Interviewer: A proline in a surface loop, just ahead of an exposed strand edge, marks this site on 2-C-methyl-D-erythritol 4-phosphate cytidylyltransferase.

The target sequence is MHYYAIIVAGGSGKRMQADLPKQFHLLLGKPVMMHTIEAFYHSSYQPEILIVLNTDYISYWKDLCVQHNFFIPHTIIPGGAQRFDSVKNAVQAITNEDSIIAVHDAVRPVIHEELIARCFDEATVKEAVIPVIPSKDSLRKINGSTTVSISRDDILIVQTPQVFKYKVLKKAYNQLYSQLFTDDASVVEHAGYTIFTTQGHASNIKITYIEDLAVASLFLSSKA

The starting minibinder, 63 residues long, is MSESLRRQVEAFAERFGEPVPDLTLELAKTFTDPNGDLWRAYRIQVDRGAKIRVAILLEPIPR

In silico complex, binder last:
Amino acid sequence: MHYYAIIVAGGSGKRMQADLPKQFHLLLGKPVMMHTIEAFYHSSYQPEILIVLNTDYISYWKDLCVQHNFFIPHTIIPGGAQRFDSVKNAVQAITNEDSIIAVHDAVRPVIHEELIARCFDEATVKEAVIPVIPSKDSLRKINGSTTVSISRDDILIVQTPQVFKYKVLKKAYNQLYSQLFTDDASVVEHAGYTIFTTQGHASNIKITYIEDLAVASLFLSSKA
Amino acid sequence: MSESLRRQVEAFAERFGEPVPDLTLELAKTFTDPNGDLWRAYRIQVDRGAKIRVAILLEPIPR
């Protein structure tokens, strides 16, 4: 059995460096994505690491690796037009059919070993596993010009890593792109597979706003 | 090439199942660590277009 982690980085090369993608911003003096890669590298499953980058940032990333003495071996996969195409490119680079593959957001650097290991453990049996947490806030559904209440008991907030057996993920990413695809689980579910859930972690935040760097910094300092 | 660096090159090749002659090894920088020791940092890679395997290898410089 072989283990892989696909670390998916966003960012567009359409504009000349107007906004640096958040996976490259410094968190405790080191690019966000380096923290993410380190979490998987040091995990008990020791997966082979693939990162997906927009081609415009591949040289920049290599320079960051020299600058920060980032020794971790990894594979760089050029990204596609959509996140779907980027993950598809990485899945196509994996040829070992006896494998379990985690797909994880580059901008989720606060990821615990226990969650990584539990997702790999459960996917060995269940074939498709994602971490989820309950909502801390009340939710409303848009209903035309008004809103209606939604029971929080019926709602789960999705995180990564999302972990799949090779055959499941490979078949799922042979589908045509659909705008309904919001995450890897939605792609896999559309291919006819059941998605199983496991308990996620509140600290496993996605860095979306610059303020999230300070929050992530606090969480990482608590883990040390 | 030092014995330490040669072992690291061979480990990279084995990890990725790549032939040693297909690897490129390029001196990226030299630096001094906090203890005052000198190092060479090399970029090792194999570029297959659709995938690029890469690492940074470290070699101490004797004083």

How do the two meet?

Designer: Every structure and outcome here is predicted rather than measured. The binder's third strand pairs with the target's backbone at His74 and Ile76, and its first helix lies over that proline, Pro73. Its other strands face the target's helix around Lys62 and Val66 and the loop beyond.

Interviewer: With the start as the reference, what happens with K51R in a binder loop plus A55F in the third strand?

Designer: Computed binding goes down sharply. In the reference, Lys51 only grazes the target around Thr75 and Ala93, while Ala55 rests on the target's Pro73. The variant cannot be placed reliably. Phenylalanine may crowd the proline, but the two mutations cannot be separated here.

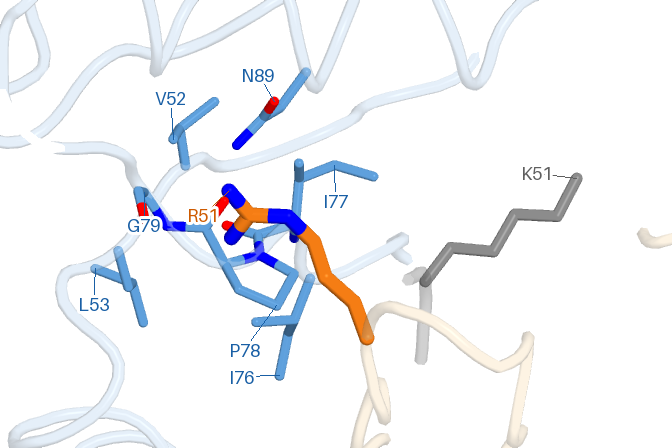
K51R is overlaid on the reference pose near target Ile76, Ile77 and Pro78, with the old side chain gray, the new one orange and target residues blue. Here and below, any dashes link polar atoms that lie close in one sampled model; some don't hold up in repeat predictions, and the text doesn't count them.

Interviewer: What about K29E, in the first strand?

Designer: It comes out far behind in the prediction. Lys29 lies against the target's Val66 and hydrogen-bonds to its backbone and to Asn69. With glutamate, no convincing complex forms in the model, perhaps because a carboxylate cannot donate hydrogen bonds as lysine does.

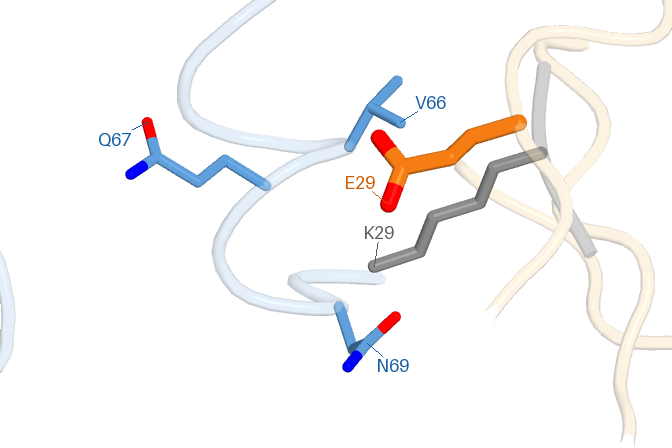
K29E is shown with target Val66, Gln67 and Asn69.

Interviewer: And F31V, further along that strand?

Designer: The modelled interface deteriorates. Phe31 covers the target's Asn69, which valine hardly reaches. A broad ring probably suits that flat amide better than a short branched side chain, so the start remains the reference.

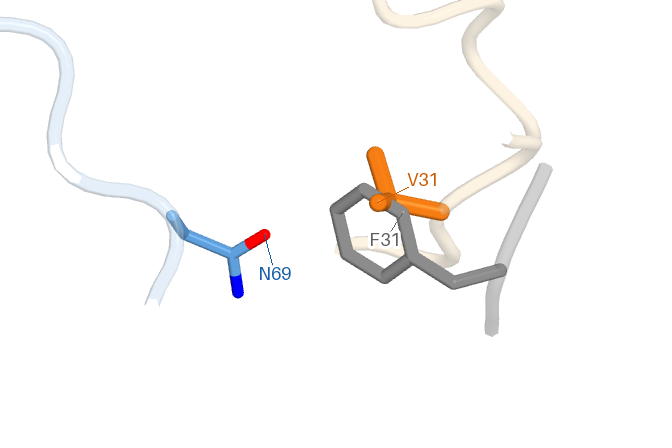
F31V appears beside target Asn69.

Interviewer: How does R15Y fare in the first helix?

Designer: Computed binding goes up, and this variant becomes the reference. Both side chains lie against the target's Pro73, but aromatic rings stack well on proline, which may explain the gain. The binder's Lys29 also picks up a hydrogen bond to the backbone of target Gln67.

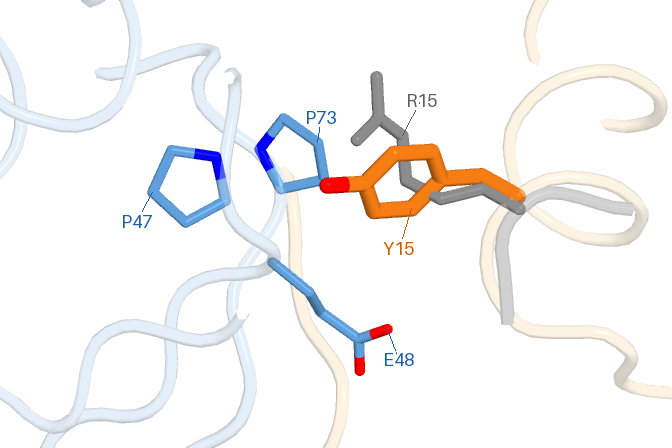
R15Y is drawn with target Pro47, Glu48 and Pro73.

Interviewer: What does the neighbouring mutation F16L do?

Designer: The modelled interface deteriorates badly. Phe16 nestles against the target's Glu48, Pro73 and His74, whereas the leucine variant has no dependable placement. Leucine is also hydrophobic, so I infer that the ring's size or flatness matters.

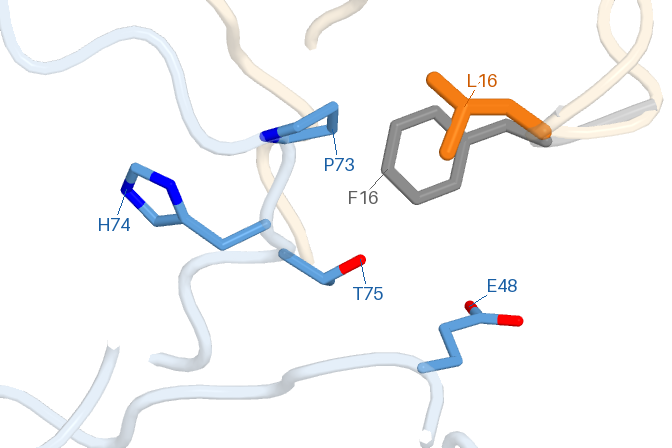
F16L is shown among target Glu48, Pro73, His74 and Thr75.

Interviewer: Back in the first strand, what about A28V?

Designer: Computed binding holds about level, and Ala28 stays. Either residue touches the target's Val66. With valine, binder Lys29 loses its bond to Gln67, Phe31 leaves Asn69, and Arg43 loses its salt bridge to Asp63 on the target. The contacts don't explain why those losses cost so little.

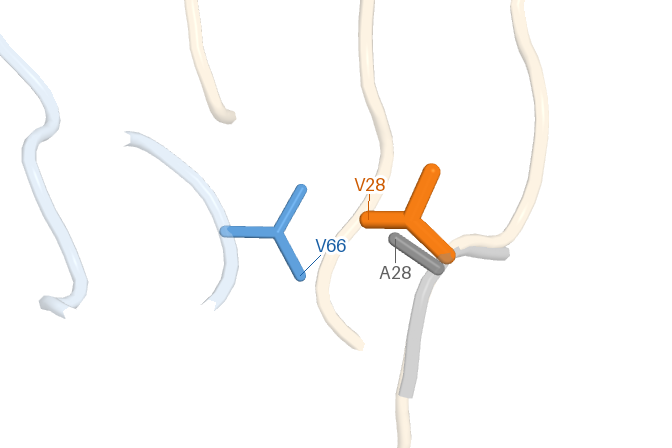
A28V appears next to target Val66.

Interviewer: And V54E, in the third strand?

Designer: It falls far behind in the prediction. Val54 pairs its backbone with the target's His74 and sets its side chain against His74 and Ile76. The glutamate variant finds no trustworthy position, plausibly because burying a charge on this largely nonpolar patch is costly.

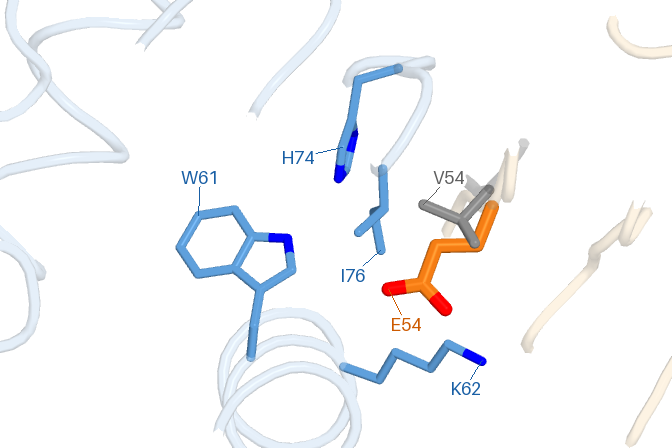
V54E is overlaid on the reference pose with target Trp61, Lys62, His74 and Ile76.

Interviewer: This step combines Q45R in the second strand with A55T. What is the result?

Designer: Computed binding goes down steeply, and neither is kept. In the reference, Gln45 hydrogen-bonds to target Lys62 and Ala55 meets target Pro73, but the variant's arrangement is uncertain. Arginine could repel the lysine, or branched threonine could fit poorly by the proline; either or both may be responsible.

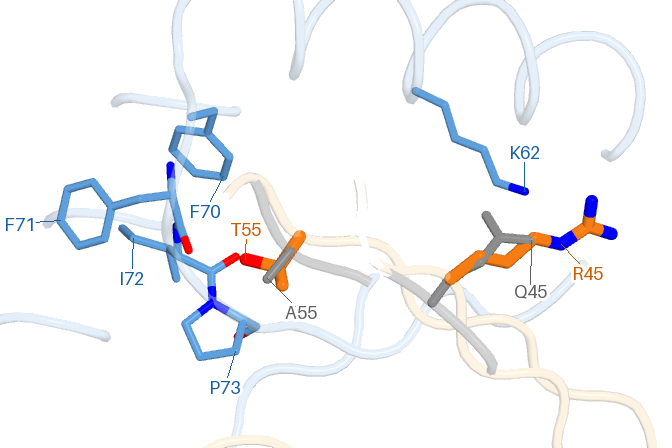
Q45R and A55T are overlaid on the reference pose near target Lys62, Phe71 and Pro73.

Interviewer: What happens with L58F, toward the end of the third strand?

Designer: The modelled interface improves, so Phe58 joins Tyr15 in the reference. Leucine only brushes the target's Asn69, while phenylalanine settles against both Asn69 and Phe71. The longer reach and aromatic contact seem to outweigh the loss of the bond from binder Lys29 to target Gln67.

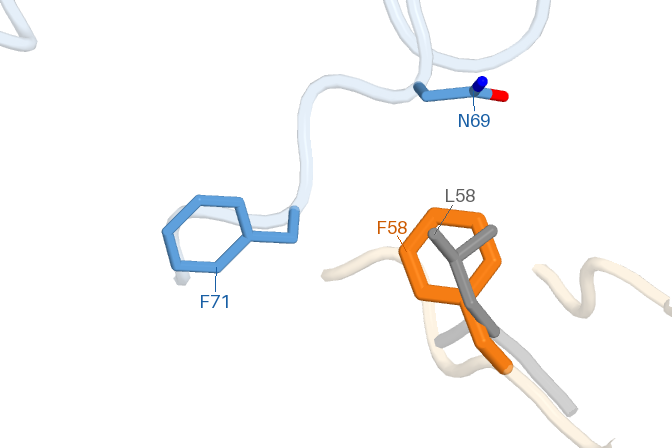
L58F is drawn with target Asn69 and Phe71.

Interviewer: And A55S by itself?

Designer: It comes out about even in the prediction, so alanine stays. Serine keeps the contact with target Pro73 and adds a hydrogen bond to the backbone of Phe71. That bond may only repay the cost of taking water away from the hydroxyl.

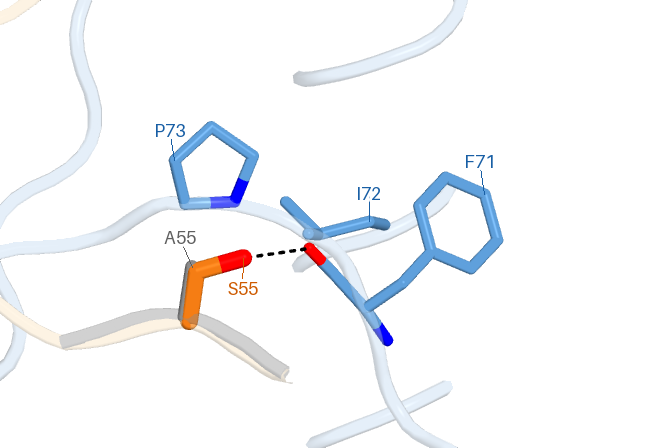
A55S is shown beside target Phe71, Ile72 and Pro73.

Interviewer: What about K51E with I52E, where the loop enters the third strand?

Designer: Computed binding goes down a long way. Glu51 lies against the target's Thr75 and Ile77, which lysine only skims. Glu52 keeps isoleucine's backbone pairing with target Ile76 and adds a salt bridge to Lys62, and binder Ala50 reaches target Pro78. These contacts don't account for the drop, though partly burying the new charges might.

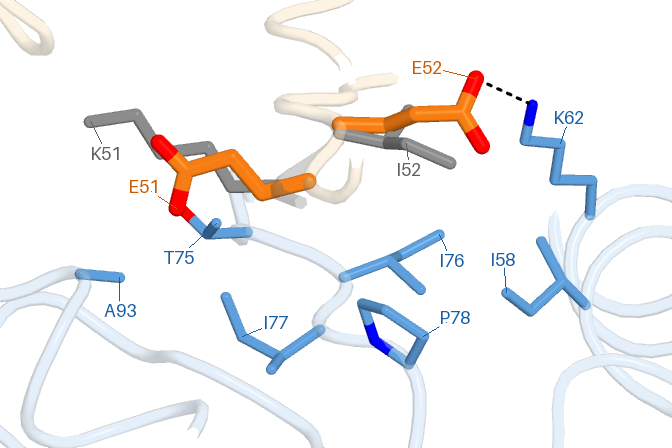
K51E and I52E appear with target Lys62, Thr75, Ile76, Ile77 and Pro78.

Interviewer: How does A55M compare with the reference?

Designer: It lands far behind in the prediction. Methionine still touches the target's Pro73, but binder Tyr15 loses contact with target Glu48. With serine tolerated, this suggests there is room only for a small residue. The phenylalanine and threonine results fit that reading, although each comes with another mutation.

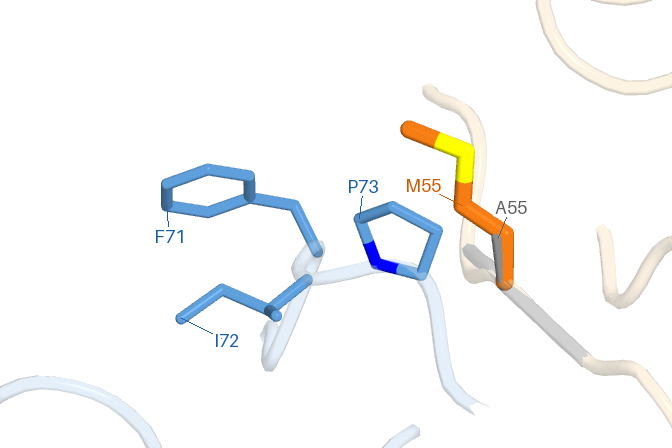
A55M is drawn against target Phe71, Ile72 and Pro73.

Interviewer: What do K51Y and V54F do together?

Designer: They come out ahead in the prediction, and both enter the reference. Tyr51 rests on the target's Thr75 and Ala93, where lysine makes only glancing contact. Phe54 keeps valine's backbone pairing and side-chain contacts, and extends to target Lys62 and Cys65. Binder Arg43 and Ile52 now touch target Val66 and Lys62 respectively, and binder Arg53 hydrogen-bonds to Thr75. The rings probably fill the interface better, but neither can take the credit alone.

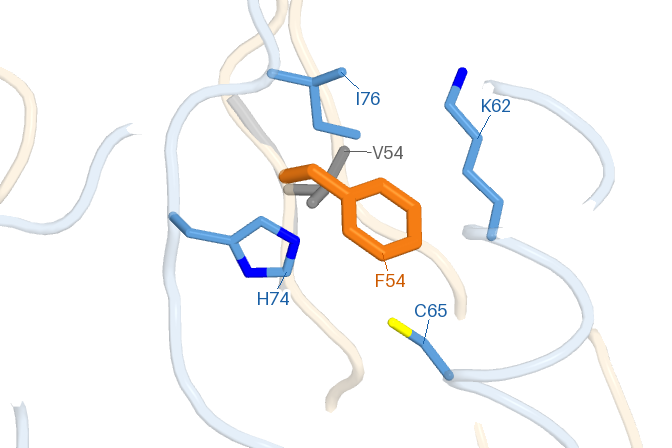
V54F is shown with target Lys62, Cys65, His74 and Ile76.

Interviewer: And Q45M, in the second strand?

Designer: Computed binding is essentially unchanged, and Gln45 stays. Its hydrogen bond to the target's Lys62 gives way to packing against the same residue. Lysine has a charged tip on a hydrocarbon stem, so either kind of partner may serve.

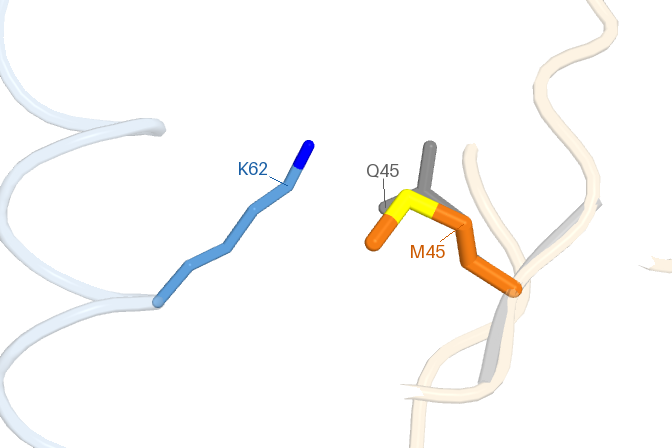
Q45M appears beside target Lys62.

Interviewer: What about F16Y in the helix with R43T in the second strand?

Designer: The pair draws level in the prediction and is not carried forward. Tyr16 keeps the ring against target Glu48 and Pro73, and trades packing on His74 for a hydrogen bond to its backbone, while binder Tyr15 slips off Pro73. Thr43 lacks arginine's salt bridge to target Asp63 and scarcely meets Val66. The mutations could each be neutral or could offset one another.

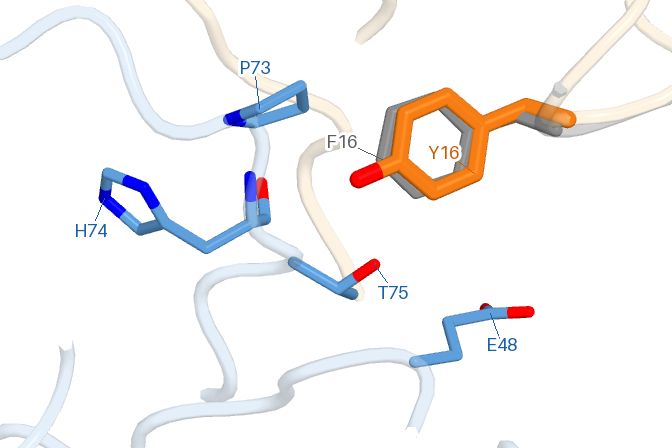
F16Y is drawn with target Glu48, Pro73, His74 and Thr75.

Interviewer: And R43V alone?

Designer: The modelled interface holds steady, leaving the reference as it is. Valine also gives up the salt bridge to target Asp63 and most of the contact with Val66. That bridge apparently adds little, as is common for charge pairs exposed to water.

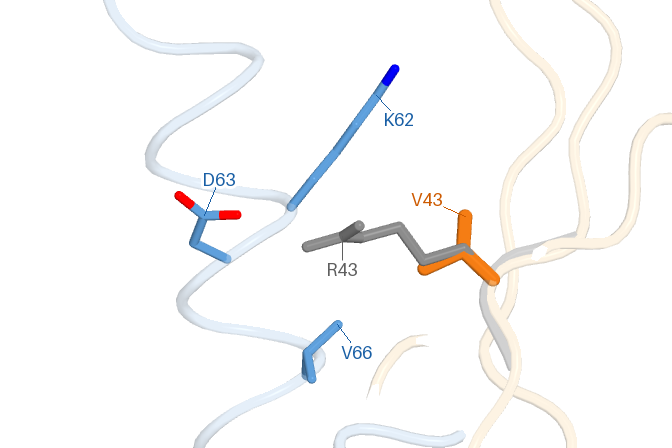
R43V is shown near target Lys62, Asp63 and Val66.

Interviewer: Which variant ranks highest overall?

Designer: The one carrying R15Y, K51Y, V54F and L58F, which comes out far ahead of the start in the prediction and has a confidently modelled interface.

Its sequence is MSESLRRQVEAFAEYFGEPVPDLTLELAKTFTDPNGDLWRAYRIQVDRGAYIRFAILFEPIPR

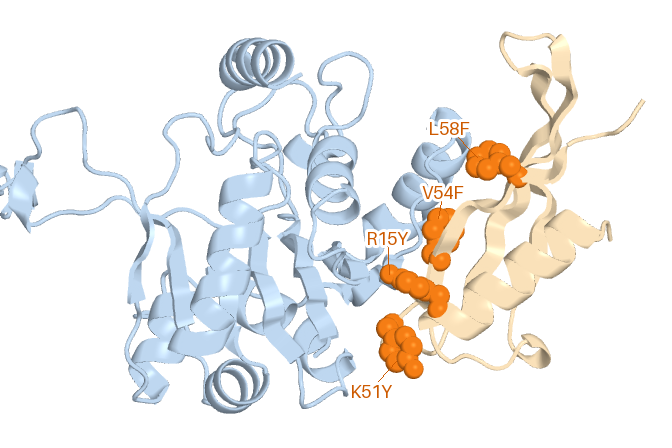
The whole final complex shows the target in pale blue and the binder in pale orange, with side chains that differ from the start as orange spheres.

Interviewer: So what does this target want from a binder?

Designer: The predictions favor a strand paired with the target's Ile76 and His74 through binder positions 52 and 54, surrounded by aromatic side chains. Rings at 15 and 16 cover the target's Pro73 and Glu48, and rings at 31 and 58 cover Asn69, with 58 also reaching Phe71. Tyr51 and Phe54 are favored as a pair. Lys29 supplies hydrogen bonds near the end of the target's helix, and position 55 does best with something as small as alanine or serine. Binder Ile56 sits on target Cys65, Val66 and Phe70, though no variant tests it.

Binder positions 28, 43 and 45 accept some substitutions with little computed effect. The predictions argue against swapping the rings at 16 or 31 for smaller aliphatic groups, adding bulk at 55, and placing glutamate at 29, at 54, or at 51 and 52 together.